A helical minibinder for the bacterial phosphocarrier protein HPr

This site on the bacterial phosphocarrier protein HPr mixes exposed hydrophobic side chains with charged groups and backbone atoms available for hydrogen bonding. A binder has to cover the nonpolar surface without stranding the polar groups away from water or a partner. All structures and binding outcomes here are computed predictions, with none measured.

Target sequence: MDRSFKEFSKDVVIVNELGLHARSAARIAEIAGSAKSEVRIRKGEEEVDAKSIIDMLTLGCAKNSTITIKIGDYDSDINILNRIVELVESGFGE

Starting binder, 65 residues: PSELARKVMRAFGLSQREAEQAIAEFGIAFRELFAAEEDPGGEGAYRRLKAQLRRDIPRFLKALQ

In silico complex, binder last:
């Protein structure tokens, strides 16, 4: 088990009624698109590119789903990770 | 053709065969696209999702050849 003192990933729970749908997925993709490294979103065993709206829609993240947001490079993109987590925690303003 | 196929044909300028093939791969995305079109707050999402589909559909159809 690898202990990380740098958080390359964070878990967050979907709290809005519609979950990941076109509008919420588009907001994640916009933030992730500004990243220097890859940004991934995982539900269970499935992991997709958070820069792709289509891929995120296929993940099927309904209310109360736990998802993991991952970045490829801490120093470049920790702010991107935190922005996405904050967006999800706010329920995408919905 | 189905109602979804007609919408896809119109929105993307596809033949019926192409729309049906694209729906088999991207059906969830198409349903979300047209839902975003009806959503008062969905205009940005509609544009972005449509732009992604415009890139991905031709690549998918070419790969089927």
């Amino acid at each position: 088990m690898d202990r990380s003192f740098k958080e390359f990933s964070k878990d967050v729970v979907i709290v809005n009624e519609l979950g990941l749908h076109a509008r919420s997925a588009a907001r994640i993709a916009e933030i992730a698109g500004s990243a220097k490294s890859e940004v991934r979103i995982r539900k269970g065993e499935e992991e997709v590119d958070a820069k792709s709206i289509i891929d995120m829609l296929t993940l099927g993240c309904a209310k109360n789903s736990t998802i993991t947001i991952k970045i490829g490079d801490y120093d470049s993109d920790i702010n991107i990770l935190n922005r996405i987590v904050e967006l999800v925690e706010s329920g995408f303003g919905e | 053709p189905s109602e979804l196929a007609r919408k896809v044909m119109r929105a993307f300028g596809l033949s019926q065969r192409e729309a049906e093939q694209a729906i088999a791969e991207f059906g969830i995305a198409f349903r979300e696209l047209f839902a975003a079109e009806e959503d008062p707050g969905g205009e940005g999402a509609y544009r972005r999702l449509k732009a992604q589909l415009r890139r991905d559909i031709p690549r998918f159809l070419k790969a089927l050849q």

The binder engages HPr through its second and third helices and the loop between them. Each step is compared with the best design so far, called the reference.

The first replacement is E32Q. Binder Glu32, in helix 2, rests against target His21 and Leu57 and hydrogen bonds to the backbone of target Ala22. Relative to the reference, E32Q is predicted to make a better binder, and it is carried forward. Gln32 keeps the same contacts, so they do not explain the gain.

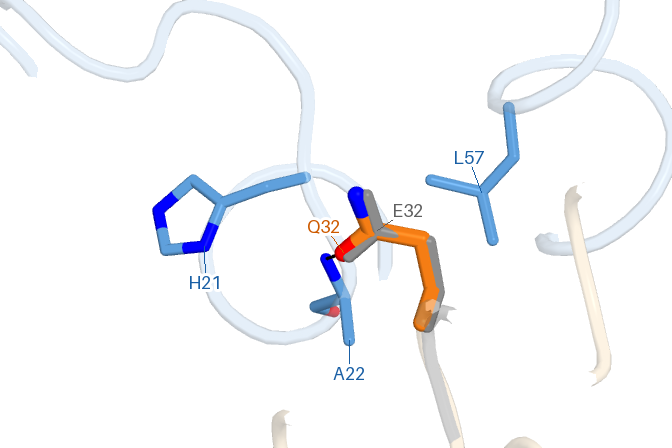
E32Q beside target His21, Ala22 and Leu57, with the old side chain gray, the new one orange and target residues blue. Only one of the repeated predictions is pictured each time, with dashes for its possible hydrogen bonds; some don't hold up in repeat predictions, and the text doesn't count them.

I28V shortens a helix 2 isoleucine that leans on target Leu57. The variant is predicted to bind less tightly than the reference, so Ile28 stays. Valine still reaches Leu57, but with one carbon fewer it probably covers less of it.

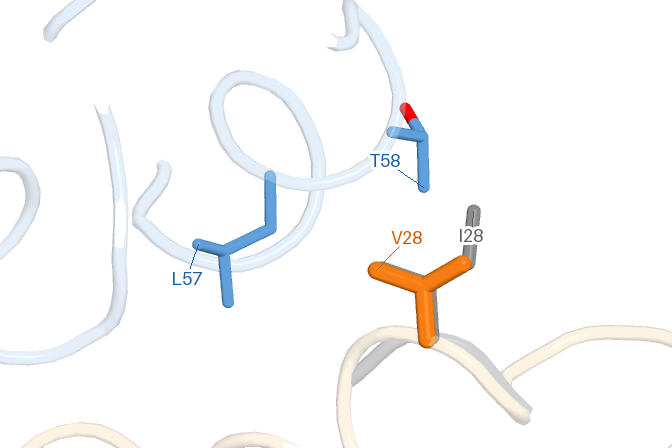
I28V near target Leu57 and Thr58.

R48V changes binder Arg48 in helix 3, which forms a salt bridge with target Glu30 in the starting design but only grazes target Ala26, Glu30 and Ile53 in the reference. Per the model, R48V probably impairs recognition severely, and it is dropped. No reliable bound arrangement emerges. A short, branched valine may fail to reach the target, and it also suits a helix poorly.

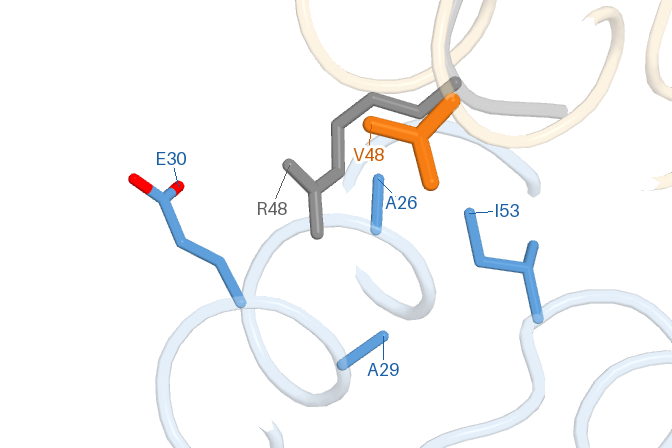
R48V overlaid on the earlier design's pose, with target Ala26, Ala29, Glu30 and Ile53.

K50H replaces a helix 3 lysine that has no consistent contact with HPr. After it, the binder is expected to hold on far more loosely than the reference does, and Lys50 stays. Histidine makes no lasting contact either, so the interface offers no explanation. An effect on the binder's own helix is possible.

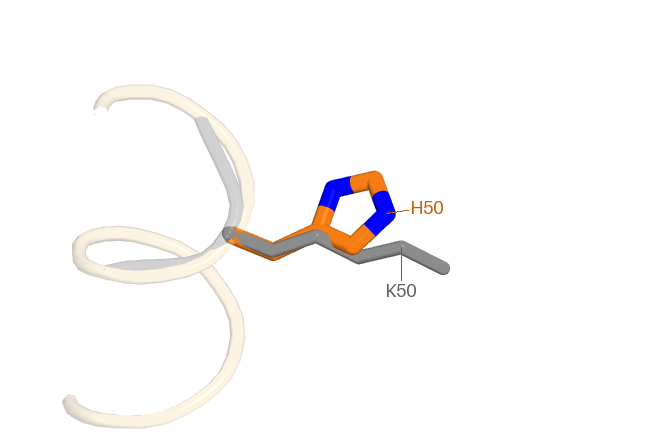
K50H, with no target residue close enough to draw.

The next step pairs R48F with Q52L. Binder Arg48 skims target Ala26, Glu30 and Ile53. Binder Gln52, also in helix 3, touches target Ser52 and Ile54 and hydrogen bonds to Ser52 and the backbone of target Ile53 and Ile54. In the prediction, the pair greatly underperforms the reference and is set aside. The variant cannot be placed with confidence. Leucine cannot supply glutamine's side-chain hydrogen bonds, though either replacement could be responsible.

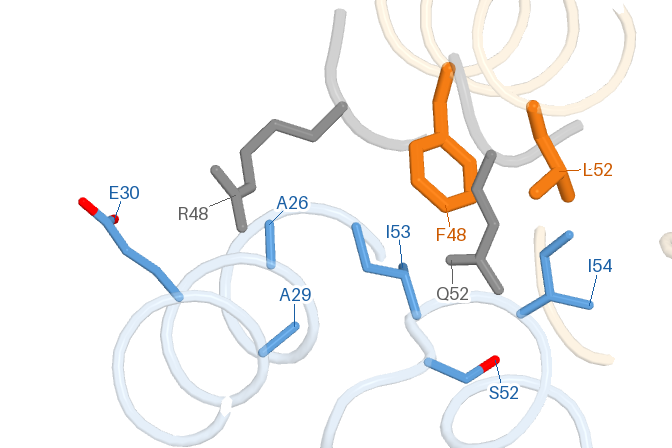
R48F and Q52L overlaid on the earlier design's pose, with target Ala26, Glu30, Ser52, Ile53 and Ile54.

R48M replaces the same arginine, with its glancing contacts at target Ala26, Glu30 and Ile53. Against the reference, it is predicted to win on binding by a large margin, and it is carried forward. Met48 settles against target Ala26, Ala29, Glu30 and Ile53. Binder Gln52 also trades its hydrogen bonds to target Ser52 and the Ile54 backbone for one to the backbone of target Lys51. Methionine probably suits this largely nonpolar patch because it offers the reach that valine lacks without arginine's charge.

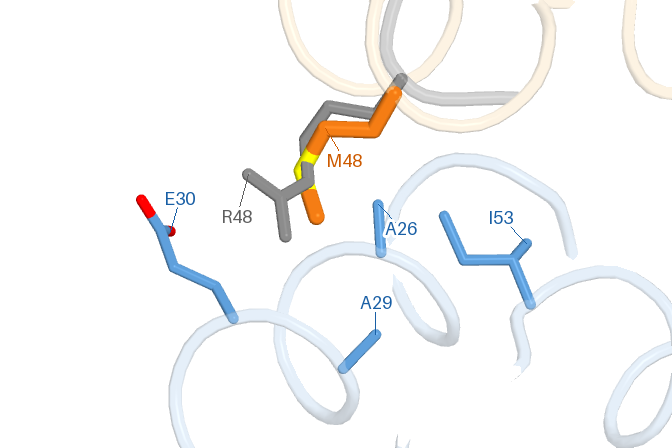
R48M among target Ala26, Ala29, Glu30 and Ile53.

Q52F replaces the binder glutamine that now bonds to the backbone of target Lys51 and Ile53 while lying along target Ser52, Ile53 and Ile54. It is predicted to make a far poorer binder than the reference, so Gln52 remains. The complex has no dependable geometry. A bulky ring probably fits badly here and leaves the target's backbone without its polar partner.

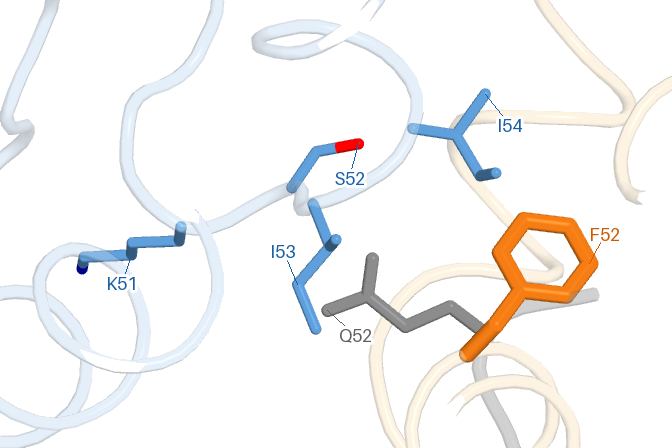
Q52F beside target Lys51, Ser52, Ile53 and Ile54.

Q32E restores glutamate where binder Gln32 meets target His21, Leu57 and the Ala22 backbone. The variant is computed to bind about as tightly as the reference, which keeps Gln32. The contacts are again unchanged. Glutamine's earlier advantage does not show with Met48 present, so it may depend on the rest of the interface.

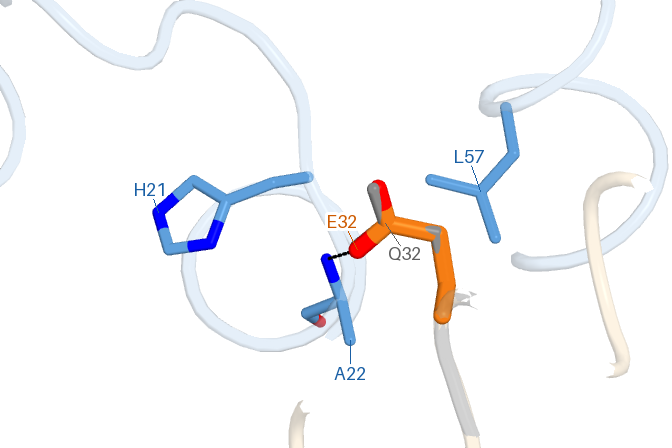
Q32E beside target His21, Ala22 and Leu57.

A29V and A36G come together in helix 2, where binder Ala29 sits against target Ile54 and binder Ala36 brushes target Ala22. Per the model, the pair probably impairs recognition greatly, and neither is kept. Val29 touches target Ile54 and Leu57, while Gly36 has no stable contact. Binder Ile28 loses target Leu57, and binder Ala45 loses target Ala22. Valine may wedge the surfaces apart and glycine may loosen the helix, but their effects cannot be separated.

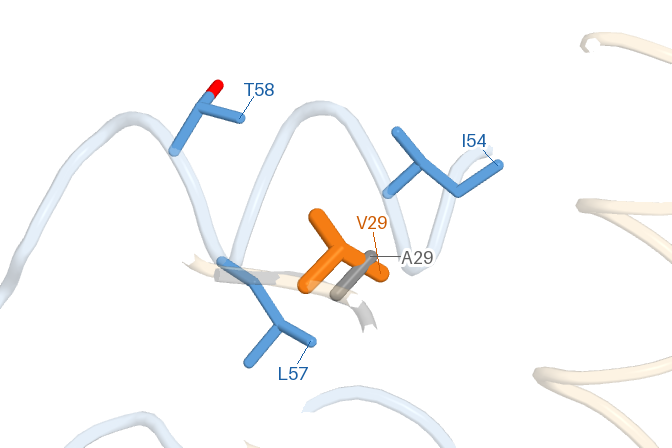
A29V near target Ile54, Leu57 and Thr58.

L53M alters a helix 3 leucine that rests on target Ile54. The binder is then expected to hold the target far more loosely than the reference does, so Leu53 stays. Met53 still meets Ile54, and binder Leu49 now touches it too. These contacts do not account for the loss, although leucine's branched shape may fit better.

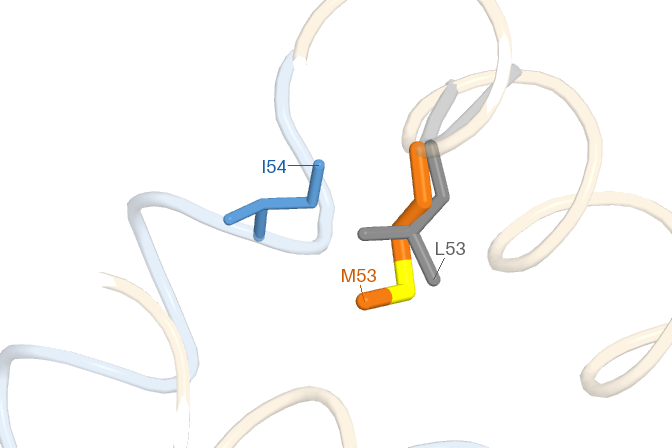
L53M beside target Ile54.

D39L and L49S change the binder's loop aspartate, which forms a salt bridge with target Arg23, and a helix 3 leucine lying on target Ile53 and Leu57. As modelled, this variant falls far short of the reference and is discarded. It has no well-defined binding position. Removing the charge, removing the hydrophobic cover, or both could explain the result.

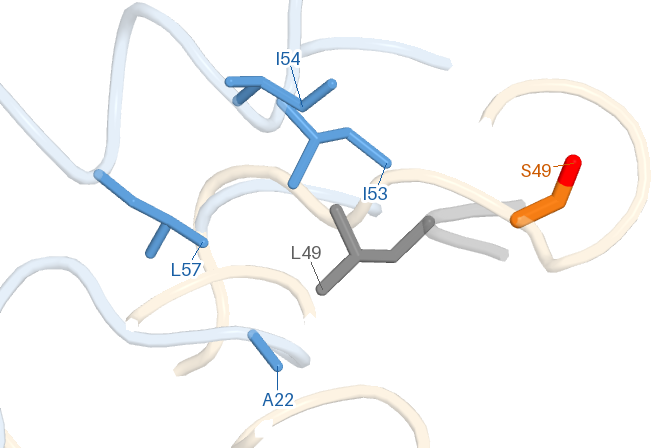
L49S overlaid on the earlier design's pose, with target Ala22, Ile53, Ile54 and Leu57.

D39Y changes only the aspartate paired with target Arg23. Against the reference, it is predicted to lose heavily on binding, and Asp39 stays. Tyr39 lies against Arg23 and binder Gln32 gains packing with target Ala22, but the salt bridge is gone. Neutral contact seems a poor substitute for an opposite charge.

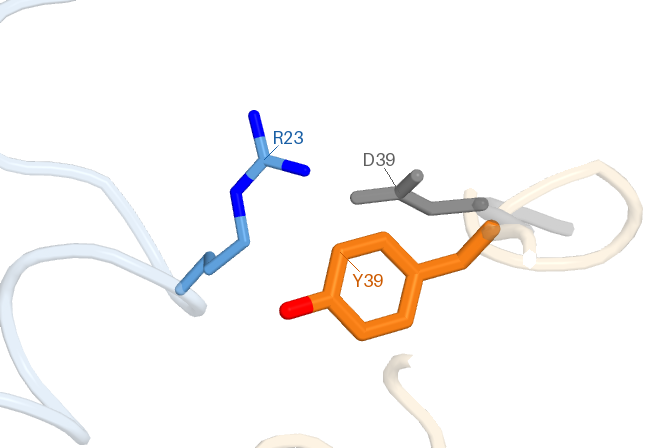
D39Y beside target Arg23.

A29M lengthens the binder alanine that faces target Ile54. Relative to the reference, it gives a much poorer predicted binder and is not kept. No trustworthy complex results. Helix 2 probably passes too close to the target to accept a larger side chain, which also fits the variant containing A29V.

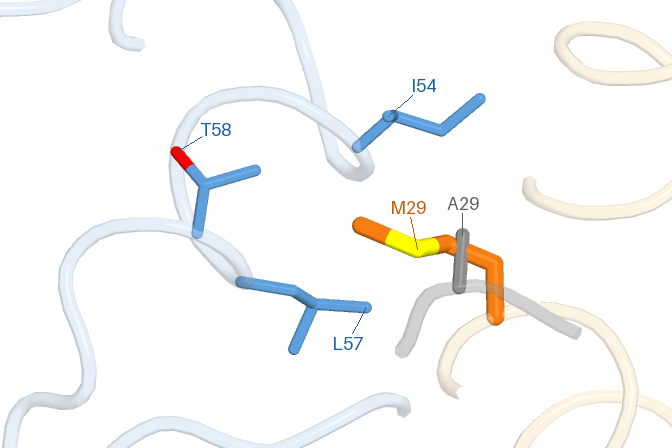
A29M near target Ile54, Leu57 and Thr58.

M48W and L53Y put aromatic rings in helix 3, where Met48 covers target Ala26, Ala29, Glu30 and Ile53, and Leu53 meets target Ile54. The variant is predicted to bind far less tightly than the reference, which stands. Its placement on HPr is uncertain. Either ring may be too bulky, and neither is tested alone.

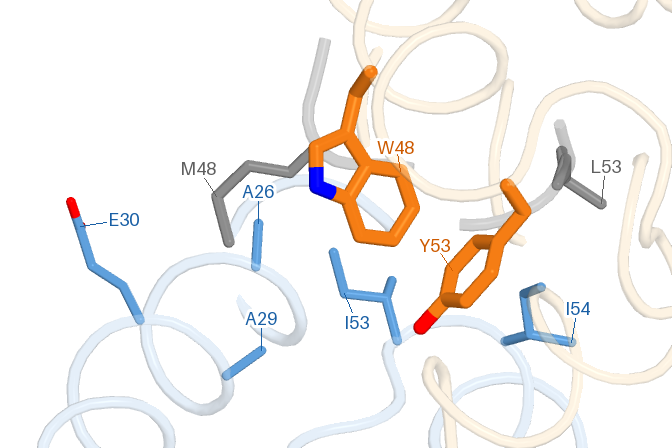
M48W and L53Y overlaid on the earlier design's pose, with target Ala26, Ala29, Glu30, Ile53 and Ile54.

Q32H replaces the glutamine that touches target His21 and Leu57 and bonds to the backbone of target Ala22. Per the model, it probably leaves recognition about the same, and the reference retains Gln32. His32 keeps the packing without the hydrogen bond, while binder Leu49 gains contact with target Ile54. That bond therefore appears dispensable in this setting.

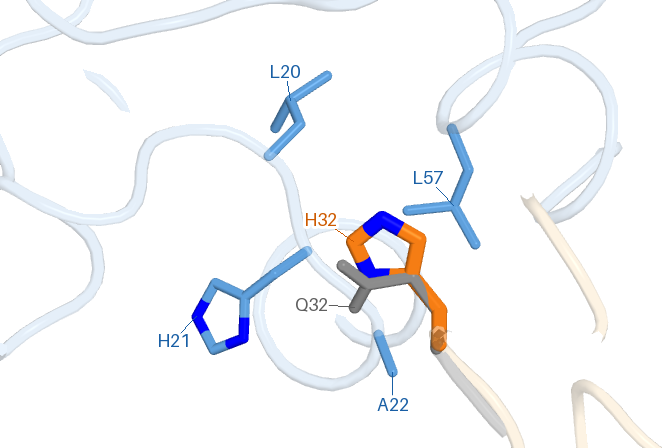
Q32H among target Leu20, His21, Ala22 and Leu57.

G41W replaces a binder loop glycine in faint contact with target Arg23. Afterward, the modelled hold on the target is far looser than that of the reference, so Gly41 stays. Trp41 lies against Arg23, while binder Asp39 loses its salt bridge and binder Ala45 leaves target Ala22. Binder Gln52 swaps its bond to the target's Lys51 backbone for bonds to Ser52 and the Ile54 backbone. The ring may displace the charge pair, or the loop may need glycine's flexibility.

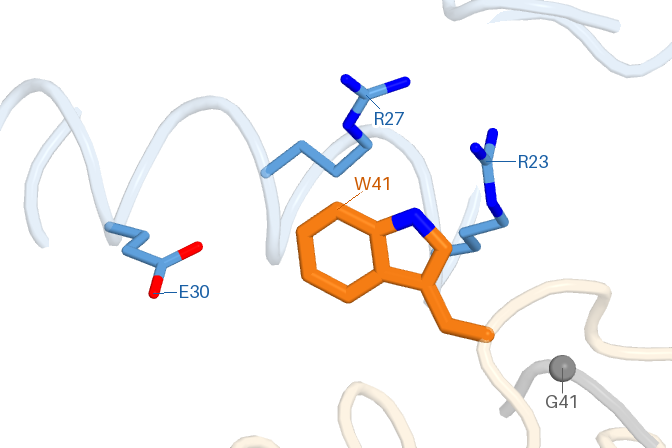
G41W near target Arg23, Arg27 and Glu30.

E25K in helix 2 and G44R in helix 3 replace binder residues that have no persistent contact with HPr. In the prediction, the variant outperforms the reference, and both replacements are carried forward. Lys25 still makes no regular contact, whereas Arg44 lies against target Glu30 and forms a salt bridge with it. That pairing is a plausible cause, but a steadier helix or the change in overall charge could contribute, and neither replacement is isolated.

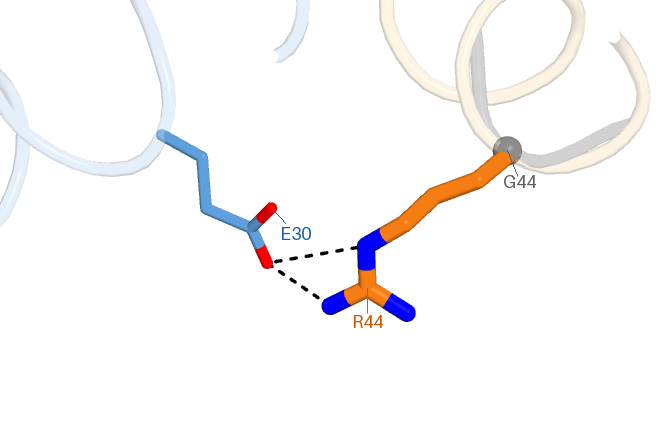
G44R beside target Glu30.

A29I and Q52V replace the binder alanine against target Ile54 and the glutamine that follows target Ser52 through Ile54 and bonds to the backbone of target Lys51 and Ile53. Against the reference, the pair is expected to lose on binding by a wide margin, and it is dropped. No convincing bound structure appears. Crowding at binder position 29 and lost hydrogen bonds at 52 would both agree with earlier steps, though their shares are unknown.

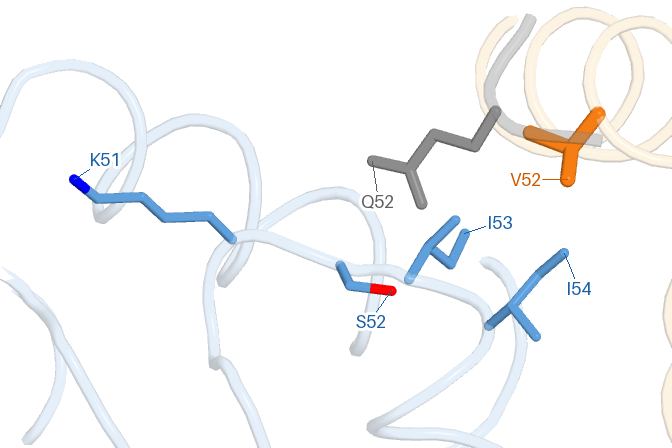
Q52V near target Lys51, Ser52, Ile53 and Ile54.

The best design overall carries E25K, E32Q, G44R and R48M. It is predicted to bind far better than the starting design, and its interface is modelled with confidence.

Final binder: PSELARKVMRAFGLSQREAEQAIAKFGIAFRQLFAAEEDPGGERAYRMLKAQLRRDIPRFLKALQ

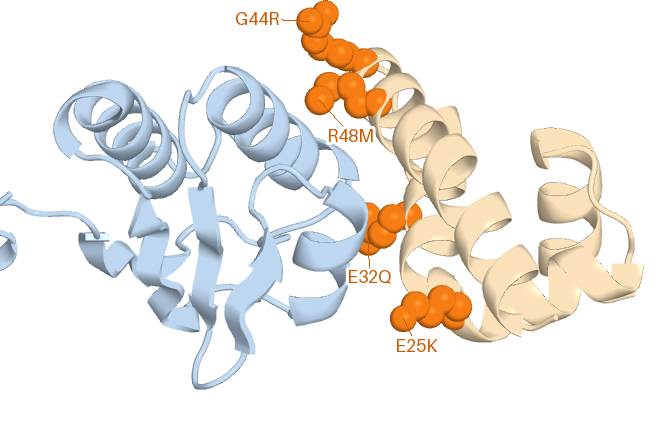
The whole final complex, with the target pale blue, the binder pale orange and side chains that differ from the start as orange spheres.

The predictions favor a close hydrophobic fit around target Ile53, Ile54 and Leu57. Binder Phe26, Ala29, Leu53 and Asp56 surround Ile54, while binder Ile28 and Leu49 cover Leu57, with Leu49 also reaching Ile53. Shape appears to matter, since alanine is preferred at binder position 29 and even conservative replacements at 28 and 53 weaken predicted binding. At binder position 48, flexible, nonpolar methionine gives the largest computed gain, on the patch around target Ala26 and Ala29.

Around that core, the predictions favor matched polar partners: binder Gln52 for the target backbone, Asp39 for target Arg23 and, less certainly because it arrives with Lys25, Arg44 for target Glu30. Binder position 32 accepts glutamine, glutamate or histidine once Met48 is present. In the binder, the predictions argue against bulk at 29 or 41, valine at 48, nonpolar side chains at 52, loss of the negative charge at 39, and histidine at 50, even though that position lies off the interface.